# Designing a minibinder against HypA

A site made of β-strand and helix poses a mixed chemical problem: exposed backbone needs hydrogen-bond partners, nonpolar side chains need cover, and nearby charges need water or a counterpart. The target here, the hydrogenase maturation factor HypA from Campylobacterota, presents such a site to a 74-residue minibinder.

Target sequence: MHELAIIQDLLNVCEENAHKNNANKILKIELKIGRLSGVEAHYLHRAFEGFKSEKMFENAELIIHIQDVVIKCESCGFEGGIKKNRFVCIVCGGTRLKVIDGEELLLLRLEME

Starting binder: VASSRDRLRRLARENRDVFERAAEAARRASGDSGSRRVAIIELTERFDDNGEPVLKDFEVTVLTRAEYEALRAQ

Predicted starting complex, target first:
């Protein structure tokens, strides 16, 4: 399952870092998920719940921030959010747009003890 | 465009040095206290004018458990 493999890789990173910090518990994981990343937040949450039976993650909270698509218009320089299926500049009507946010999956914050 | 799993693996690999430095800083800040500590690691990226990442950085905050609970309360 796509989201299960993603969450497994994420949790391996978190656990490796906890061990290096001599921590025994993950308390919070914060992610940023772009709307164009291909990752479904709902399924990622469900996959994560399966790992809370492990002592490392039993108290862990997963926080997901959804990042809308942000573009820079190459015609007029406008930077702003757009809906993922409406790729036109709201200022000048141009279609030469560079996506500058909304494509990535990023780990933003980790809390451990 | 790589898959989301490949992106997550790159994230883990590309941030490994940042995480290792953050974990070492947290361990150092915790010292040899008898009290348990909570480490908060925040990752930041800086981007150039072309939107490319040019720096990955971190901030570490180490709290006592009591301080952590107070922070979470309103």
């Amino acid at each position: 399952m796509h989201e299960l493999a993603i969450i497994q890789d994420l949790l391996n990173v978190c656990e490796e870092n906890a061990h290096k910090n001599n921590a025994n518990k993950i308390l919070k994981i914060e992610l940023k998920i772009g709307r164009l990343s291909g990752v479904e937040a709902h399924y990622l949450h469900r996959a994560f719940e399966g790992f809370k039976s492990e002592k490392m993650f039993e108290n862990a909270e997963l926080i997901i921030h959804i990042q809308d698509v942000v573009i820079k218009c190459e015609s007029c320089g406008f930077e702003g959010g757009i809906k993922k299926n409406r790729f036109v500049c709201i200022v000048c009507g141009g279609t030469r747009l560079k996506v500058i946010d909304g494509e990535e999956l990023l780990l933003l914050r980790l809390e451990m003890e | 465009v790589a898959s989301s799993r490949d992106r997550l693996r790159r994230l883990a690999r590309e941030n490994r040095d940042v995480f290792e430095r953050a974990a070492e800083a947290a361990r150092r800040a915790s010292g040899d206290s008898g009290s348990r500590r909570v480490a908060i690691i925040e990752l930041t990226e800086r981007f150039d004018d072309n939107g490319e990442p040019v720096l990955k950085d971190f901030e570490v905050t180490v709290l006592t458990r009591a301080e952590y609970e107070a922070l979470r309360a309103q």

The binder's first strand pairs with a target strand along Leu108, Leu110 and Met112, while its first helix lies against the neighboring surface. All structures and changes in binding described here are computed, not measured. Each design is made from the best design so far and compared with it, and mutations carry forward only where stated.

Design 1. R36M changes a loop arginine that grazes target Glu113, and I40L changes a strand isoleucine resting against target Arg109 and Glu111. There is reason to expect that the pair makes binding much weaker. No reliable bound arrangement emerges. Leucine lacks the β-branching that suits strands, but either mutation could be responsible.

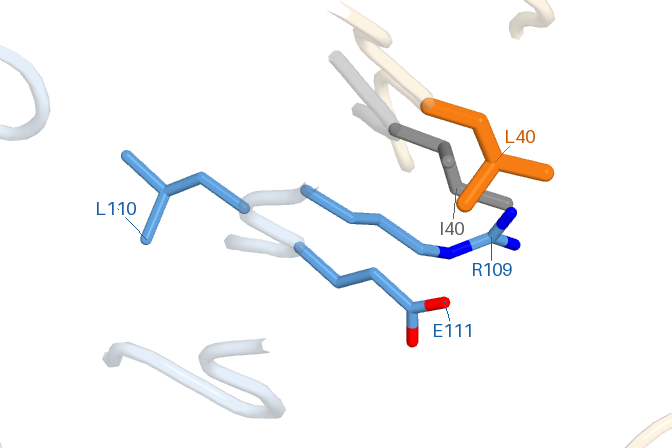
I40L, overlaid on the earlier pose near target Arg109, Leu110 and Glu111, with the old side chain gray, the new one orange and target residues blue. In every panel, a dashed line is a polar contact in that particular model; the discussion ignores those that don't recur across predictions.

Design 2. F19M replaces a helix phenylalanine lying against target Val13, Asn17 and Leu107; R37V replaces a loop arginine skimming target Met112 and Glu113. Introducing both greatly raises predicted affinity, and they carry forward. Met19 keeps the old contacts, reaches target Leu110 and hydrogen-bonds through its backbone to target Asn17, while Val37 remains peripheral. Flexible methionine may fit this patch better than a rigid ring, though its contribution is not isolated.

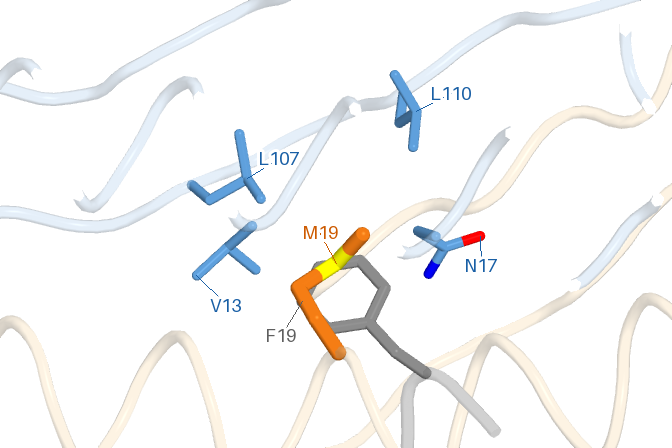
F19M among target Val13, Asn17, Leu107 and Leu110.

Design 3. E52L replaces a third-strand glutamate that forms a salt bridge with target Lys98. The predicted effect on binding is unfavorable. Leu52 meets target Ile100 instead, a nonpolar contact that apparently does not repay the lost charge pair.

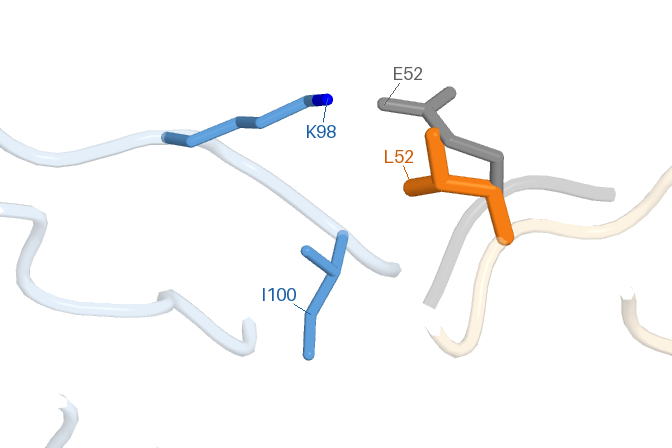
E52L beside target Lys98 and Ile100.

Design 4. R9H alters a helix arginine that brushes target Ile6, and G51R a third-strand glycine in marginal contact with target Ile100. Weaker binding is expected. His9 settles against target Ile6, while Arg51 pairs with target Glu79 but approaches target Lys72. Charge repulsion or the loss of glycine's backbone freedom could contribute, as could the histidine.

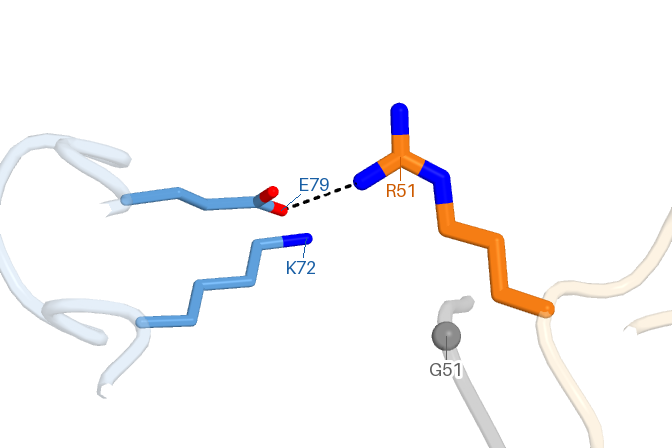
G51R near target Lys72 and Glu79, with the old binder overlaid on the new pose.

Design 5. I40V shortens the strand residue touching target Arg109 and Glu111. E45M replaces a loop glutamate that pairs with target Lys32 and contacts Leu106, near the target's acidic Asp101 and Glu104. Together they sharply lower predicted affinity. Val40 keeps only target Glu111, and Met45 only target Leu106. Reduced packing and lost salt bridges, here and elsewhere, probably outweigh any relief from repulsion.

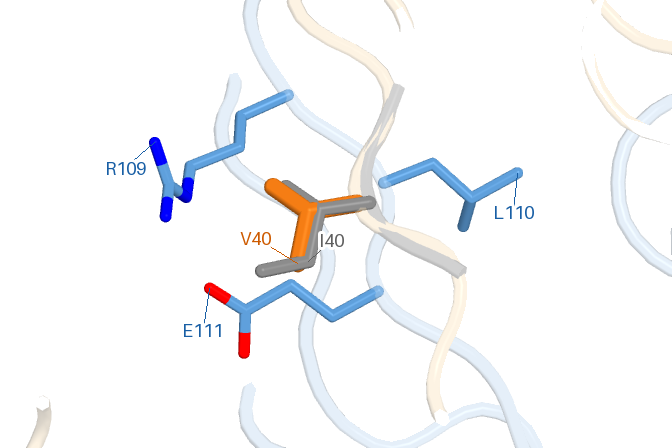
I40V beside target Arg109, Leu110 and Glu111.

Design 6. E20S changes a helix glutamate that only just reaches target Lys20. The computed effect is unfavorable. Serine's contact is similarly faint, but binder Met19 loses target Leu110 and binder Glu45 loses its salt bridge. Serine's lower helix propensity, or the missing negative charge, may unsettle the interface.

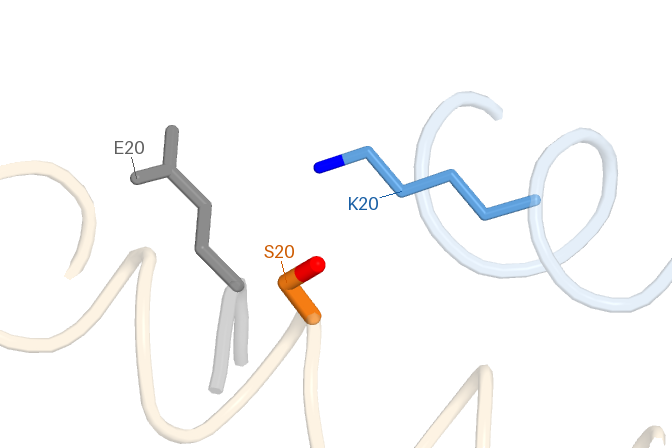
E20S near target Lys20.

Design 7. A39E changes a strand alanine that meets target Met112 through both packing and backbone hydrogen bonding. There is reason to expect far weaker binding. The model cannot place the binder with confidence, plausibly because a carboxylate is costly to shield from water beside methionine.

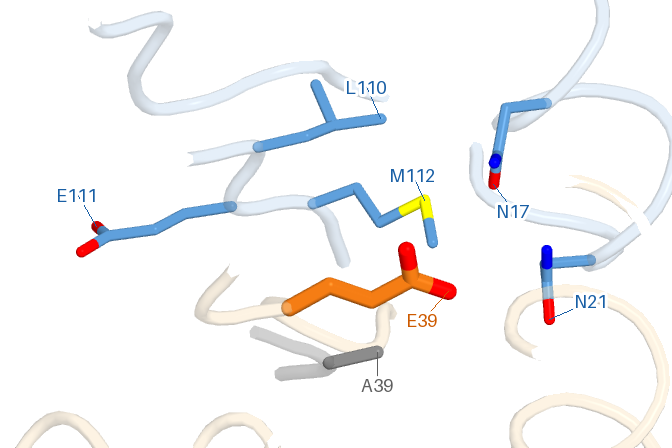
A39E, overlaid on the earlier pose among target Asn17, Asn21, Leu110, Glu111 and Met112.

Design 8. A12E and A22E replace helix alanines, the first lightly touching target Ile6 and Asp9, the second without a lasting partner. Introducing them greatly lowers predicted affinity, and no dependable complex results. Glu12 might crowd the interface or repel target Asp9, although Glu22 could also disturb the binder's fold.

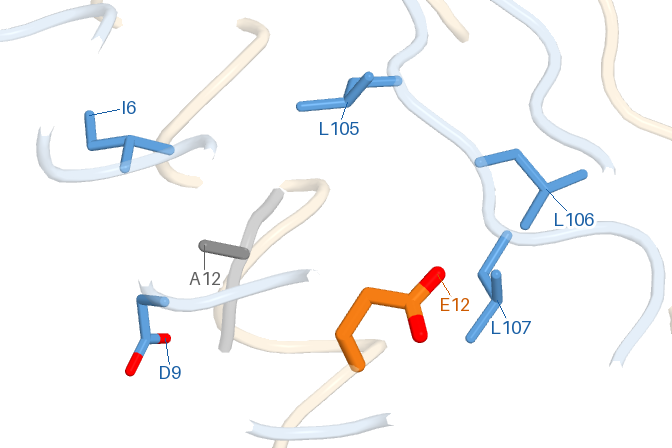
A12E, overlaid on the earlier pose near target Ile6, Asp9 and Leu105 through Leu107.

Design 9. R5E changes a first-helix arginine lying against target His2, and R65P a second-helix arginine paired with target Glu113. The prediction is essentially no effect, and neither is kept. Glu5 still meets target His2, while Pro65 has no consistent partner. The lost salt bridge seems dispensable, unless the mutations offset each other.

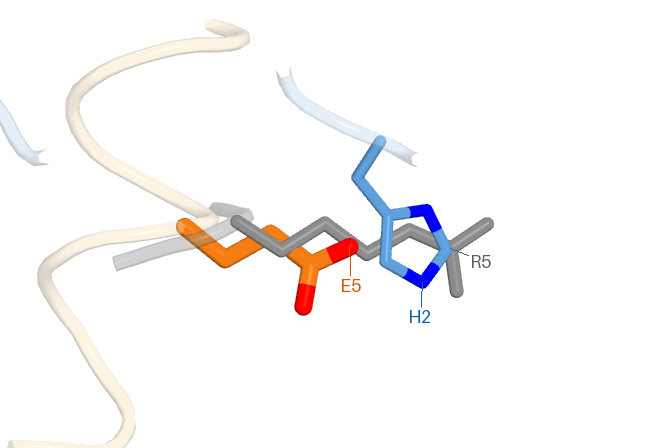
R5E beside target His2.

Design 10. E42K reverses the charge of a strand glutamate that lies along target Arg109 in a salt bridge. Binding is expected to weaken. Lys42 makes only glancing contact with target Leu108 and Arg109, consistent with attraction giving way to repulsion.

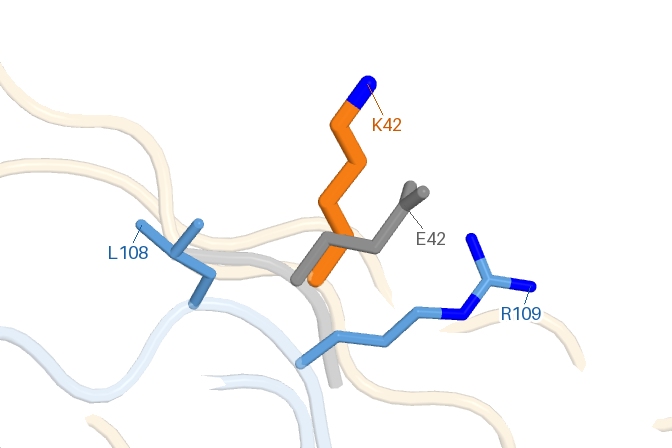
E42K near target Leu108 and Arg109.

Design 11. A39V enlarges the strand alanine paired with target Met112. Introducing it raises predicted affinity, and it carries forward. Valine keeps the same packing partner and backbone bonding, so the contacts alone do not explain the gain. Unlike glutamate, it is nonpolar and β-branched, and may steady the strand without burying a charge.

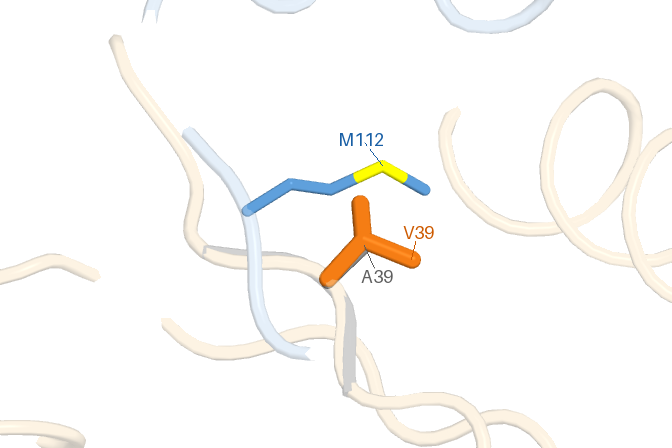
A39V beside target Met112.

Design 12. E42D shortens the strand glutamate paired with target Arg109, and N50D changes a loop asparagine whose backbone hydrogen-bonds to target Lys98. The modelled effect is unfavorable. Asp42 keeps the salt bridge, but Asp50 loses the hydrogen bond. This comparison cannot divide the cost between them.

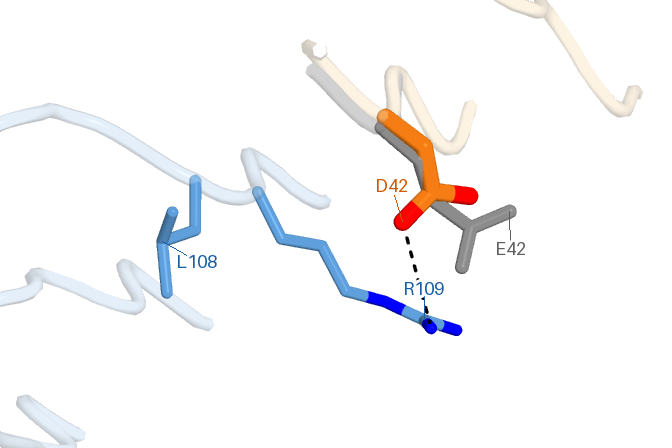
E42D near target Leu108 and Arg109.

Design 13. E42D now stands alone, again shortening the partner of target Arg109. There is reason to expect weaker binding, so N50D is not needed to produce a loss. Both packing and salt bridge persist, leaving no obvious cause; glutamate's extra methylene may allow better geometry.

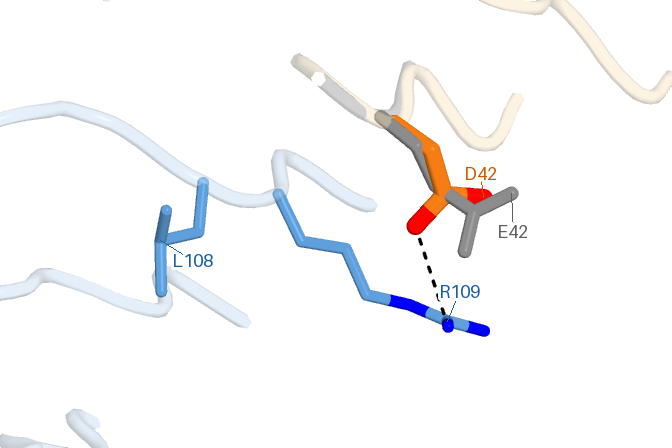
E42D with target Leu108 and Arg109 alongside.

Design 14. A25L enlarges a helix alanine with no regular target contact. Introducing it lowers predicted affinity. Leu25 also stays clear of the target, yet binder Arg7 loses target Ser37 while binder Ile41 gains target Met112. The added bulk may shift the helix within the binder.

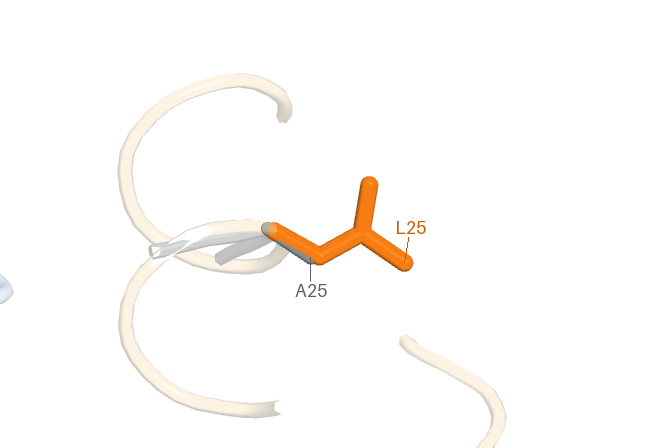
A25L, with no target residue near enough to draw.

Design 15. R7E replaces a helix arginine that hydrogen-bonds to the target backbone at Leu36, Ser37 and Glu103. The predicted effect is strongly unfavorable. Glu7 finds no stable partner, probably because it cannot donate hydrogen bonds to carbonyls and faces an acidic patch.

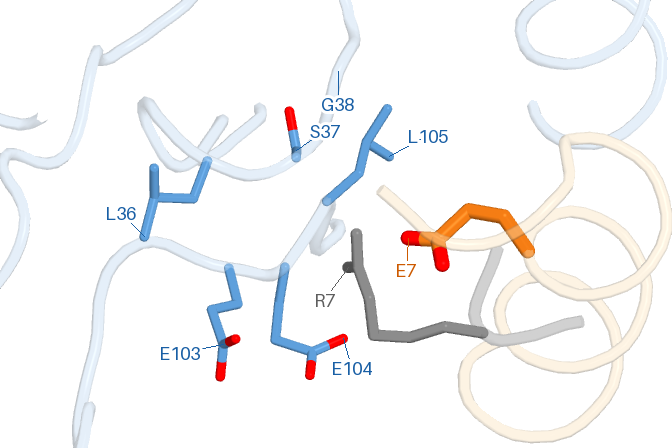
R7E near target Leu36 through Gly38 and Glu103 through Leu105.

Design 16. E24D shortens a helix glutamate without a steady target partner, while E42D shortens the one paired with target Arg109. Much weaker binding is expected. Asp24 remains unengaged and Asp42 keeps its bridge, but binder Arg7 loses its bonds to target Leu36 and Ser37. The loss exceeds that of E42D alone, suggesting an added cost from aspartate's poor helix propensity.

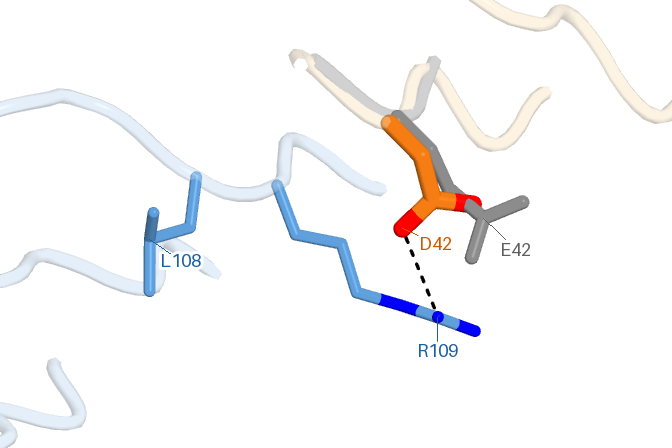
E42D beside target Leu108 and Arg109.

Design 17. E24D, at the same noncontacting position, accompanies S30A, at a helix serine that grazes target Asn21. Introducing the pair lowers predicted affinity. Neither new residue holds a target contact. A less stable helix would fit both designs containing Asp24, but S30A may contribute.

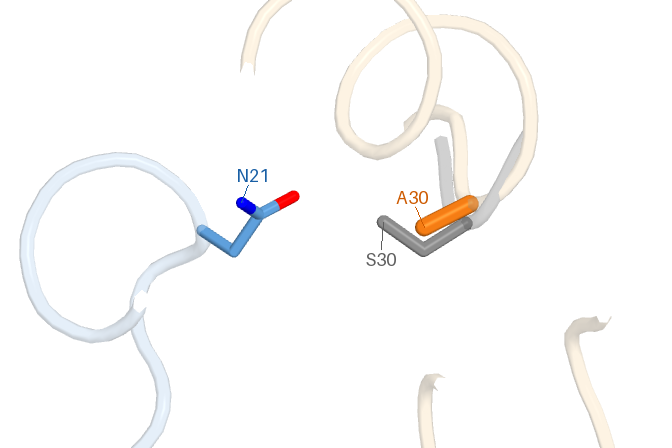
S30A near target Asn21.

Design 18. S4K replaces a helix serine that now has no persistent target contact, and L8M a helix leucine resting on target Val39. The predicted effect is favorable, and both are kept. Lys4 hydrogen-bonds to the backbone of target Leu36 and lies against target Glu103, while Met8 only brushes target Ser37 and Glu103. Binder Arg7 trades its bonds to target Leu36 and Ser37 for a salt bridge with target Glu103. Added positive charge plausibly suits this region, though neither mutation is tested alone.

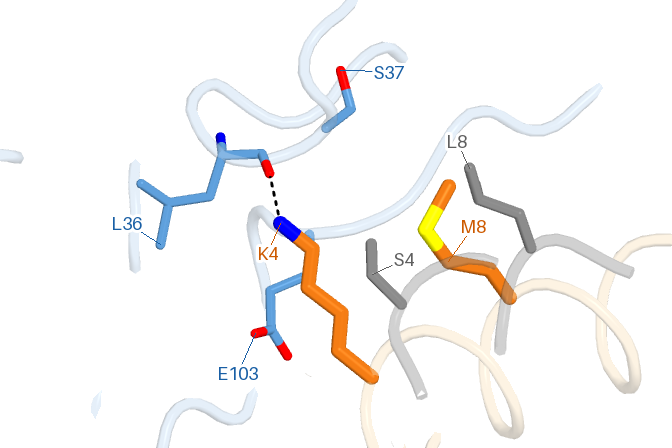
S4K and L8M near target Leu36, Ser37 and Glu103, with the old binder overlaid on the new pose.

The best design overall is design 18, which combines S4K, L8M, F19M, R37V and A39V. It is predicted to bind far better than the starting binder, with a confidently modelled interface.

Final binder: VASKRDRMRRLARENRDVMERAAEAARRASGDSGSRVVVIIELTERFDDNGEPVLKDFEVTVLTRAEYEALRAQ

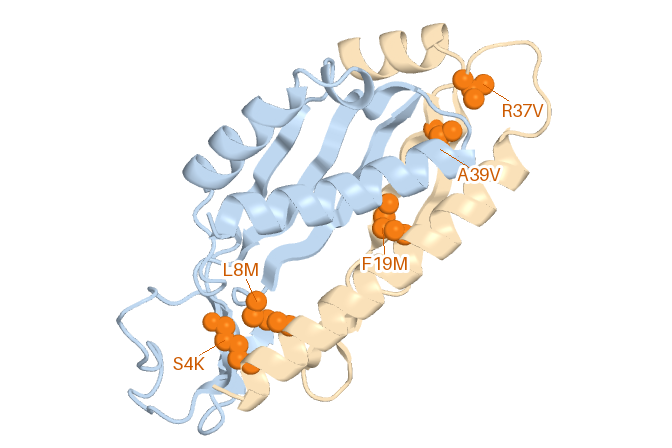
The final complex, with the target pale blue, the binder pale orange and side chains that differ from the start as orange spheres.

Against this target, the predictions favor a binder strand whose positions 39, 41 and 43 pair with the backbone of target Met112, Leu110 and Leu108. Valine suits position 39, and glutamate at 42 serves target Arg109 better than aspartate or lysine. Binder Ile40 appears worth keeping, although it changes only alongside other mutations.

On the binder's first helix, they favor arginine at 7 and, on evidence from paired mutations, lysine at 4 near target Glu103 and methionine at 19 against target Val13, Leu107 and Leu110. Further out, they favor binder Glu52 opposite target Lys98, and possibly binder Glu45 opposite target Lys32. They argue against glutamate at binder positions 7 and 39, and perhaps 12, and against serine at 20, leucine at 25 and probably aspartate at 24, even though these last positions have little or no contact with the target.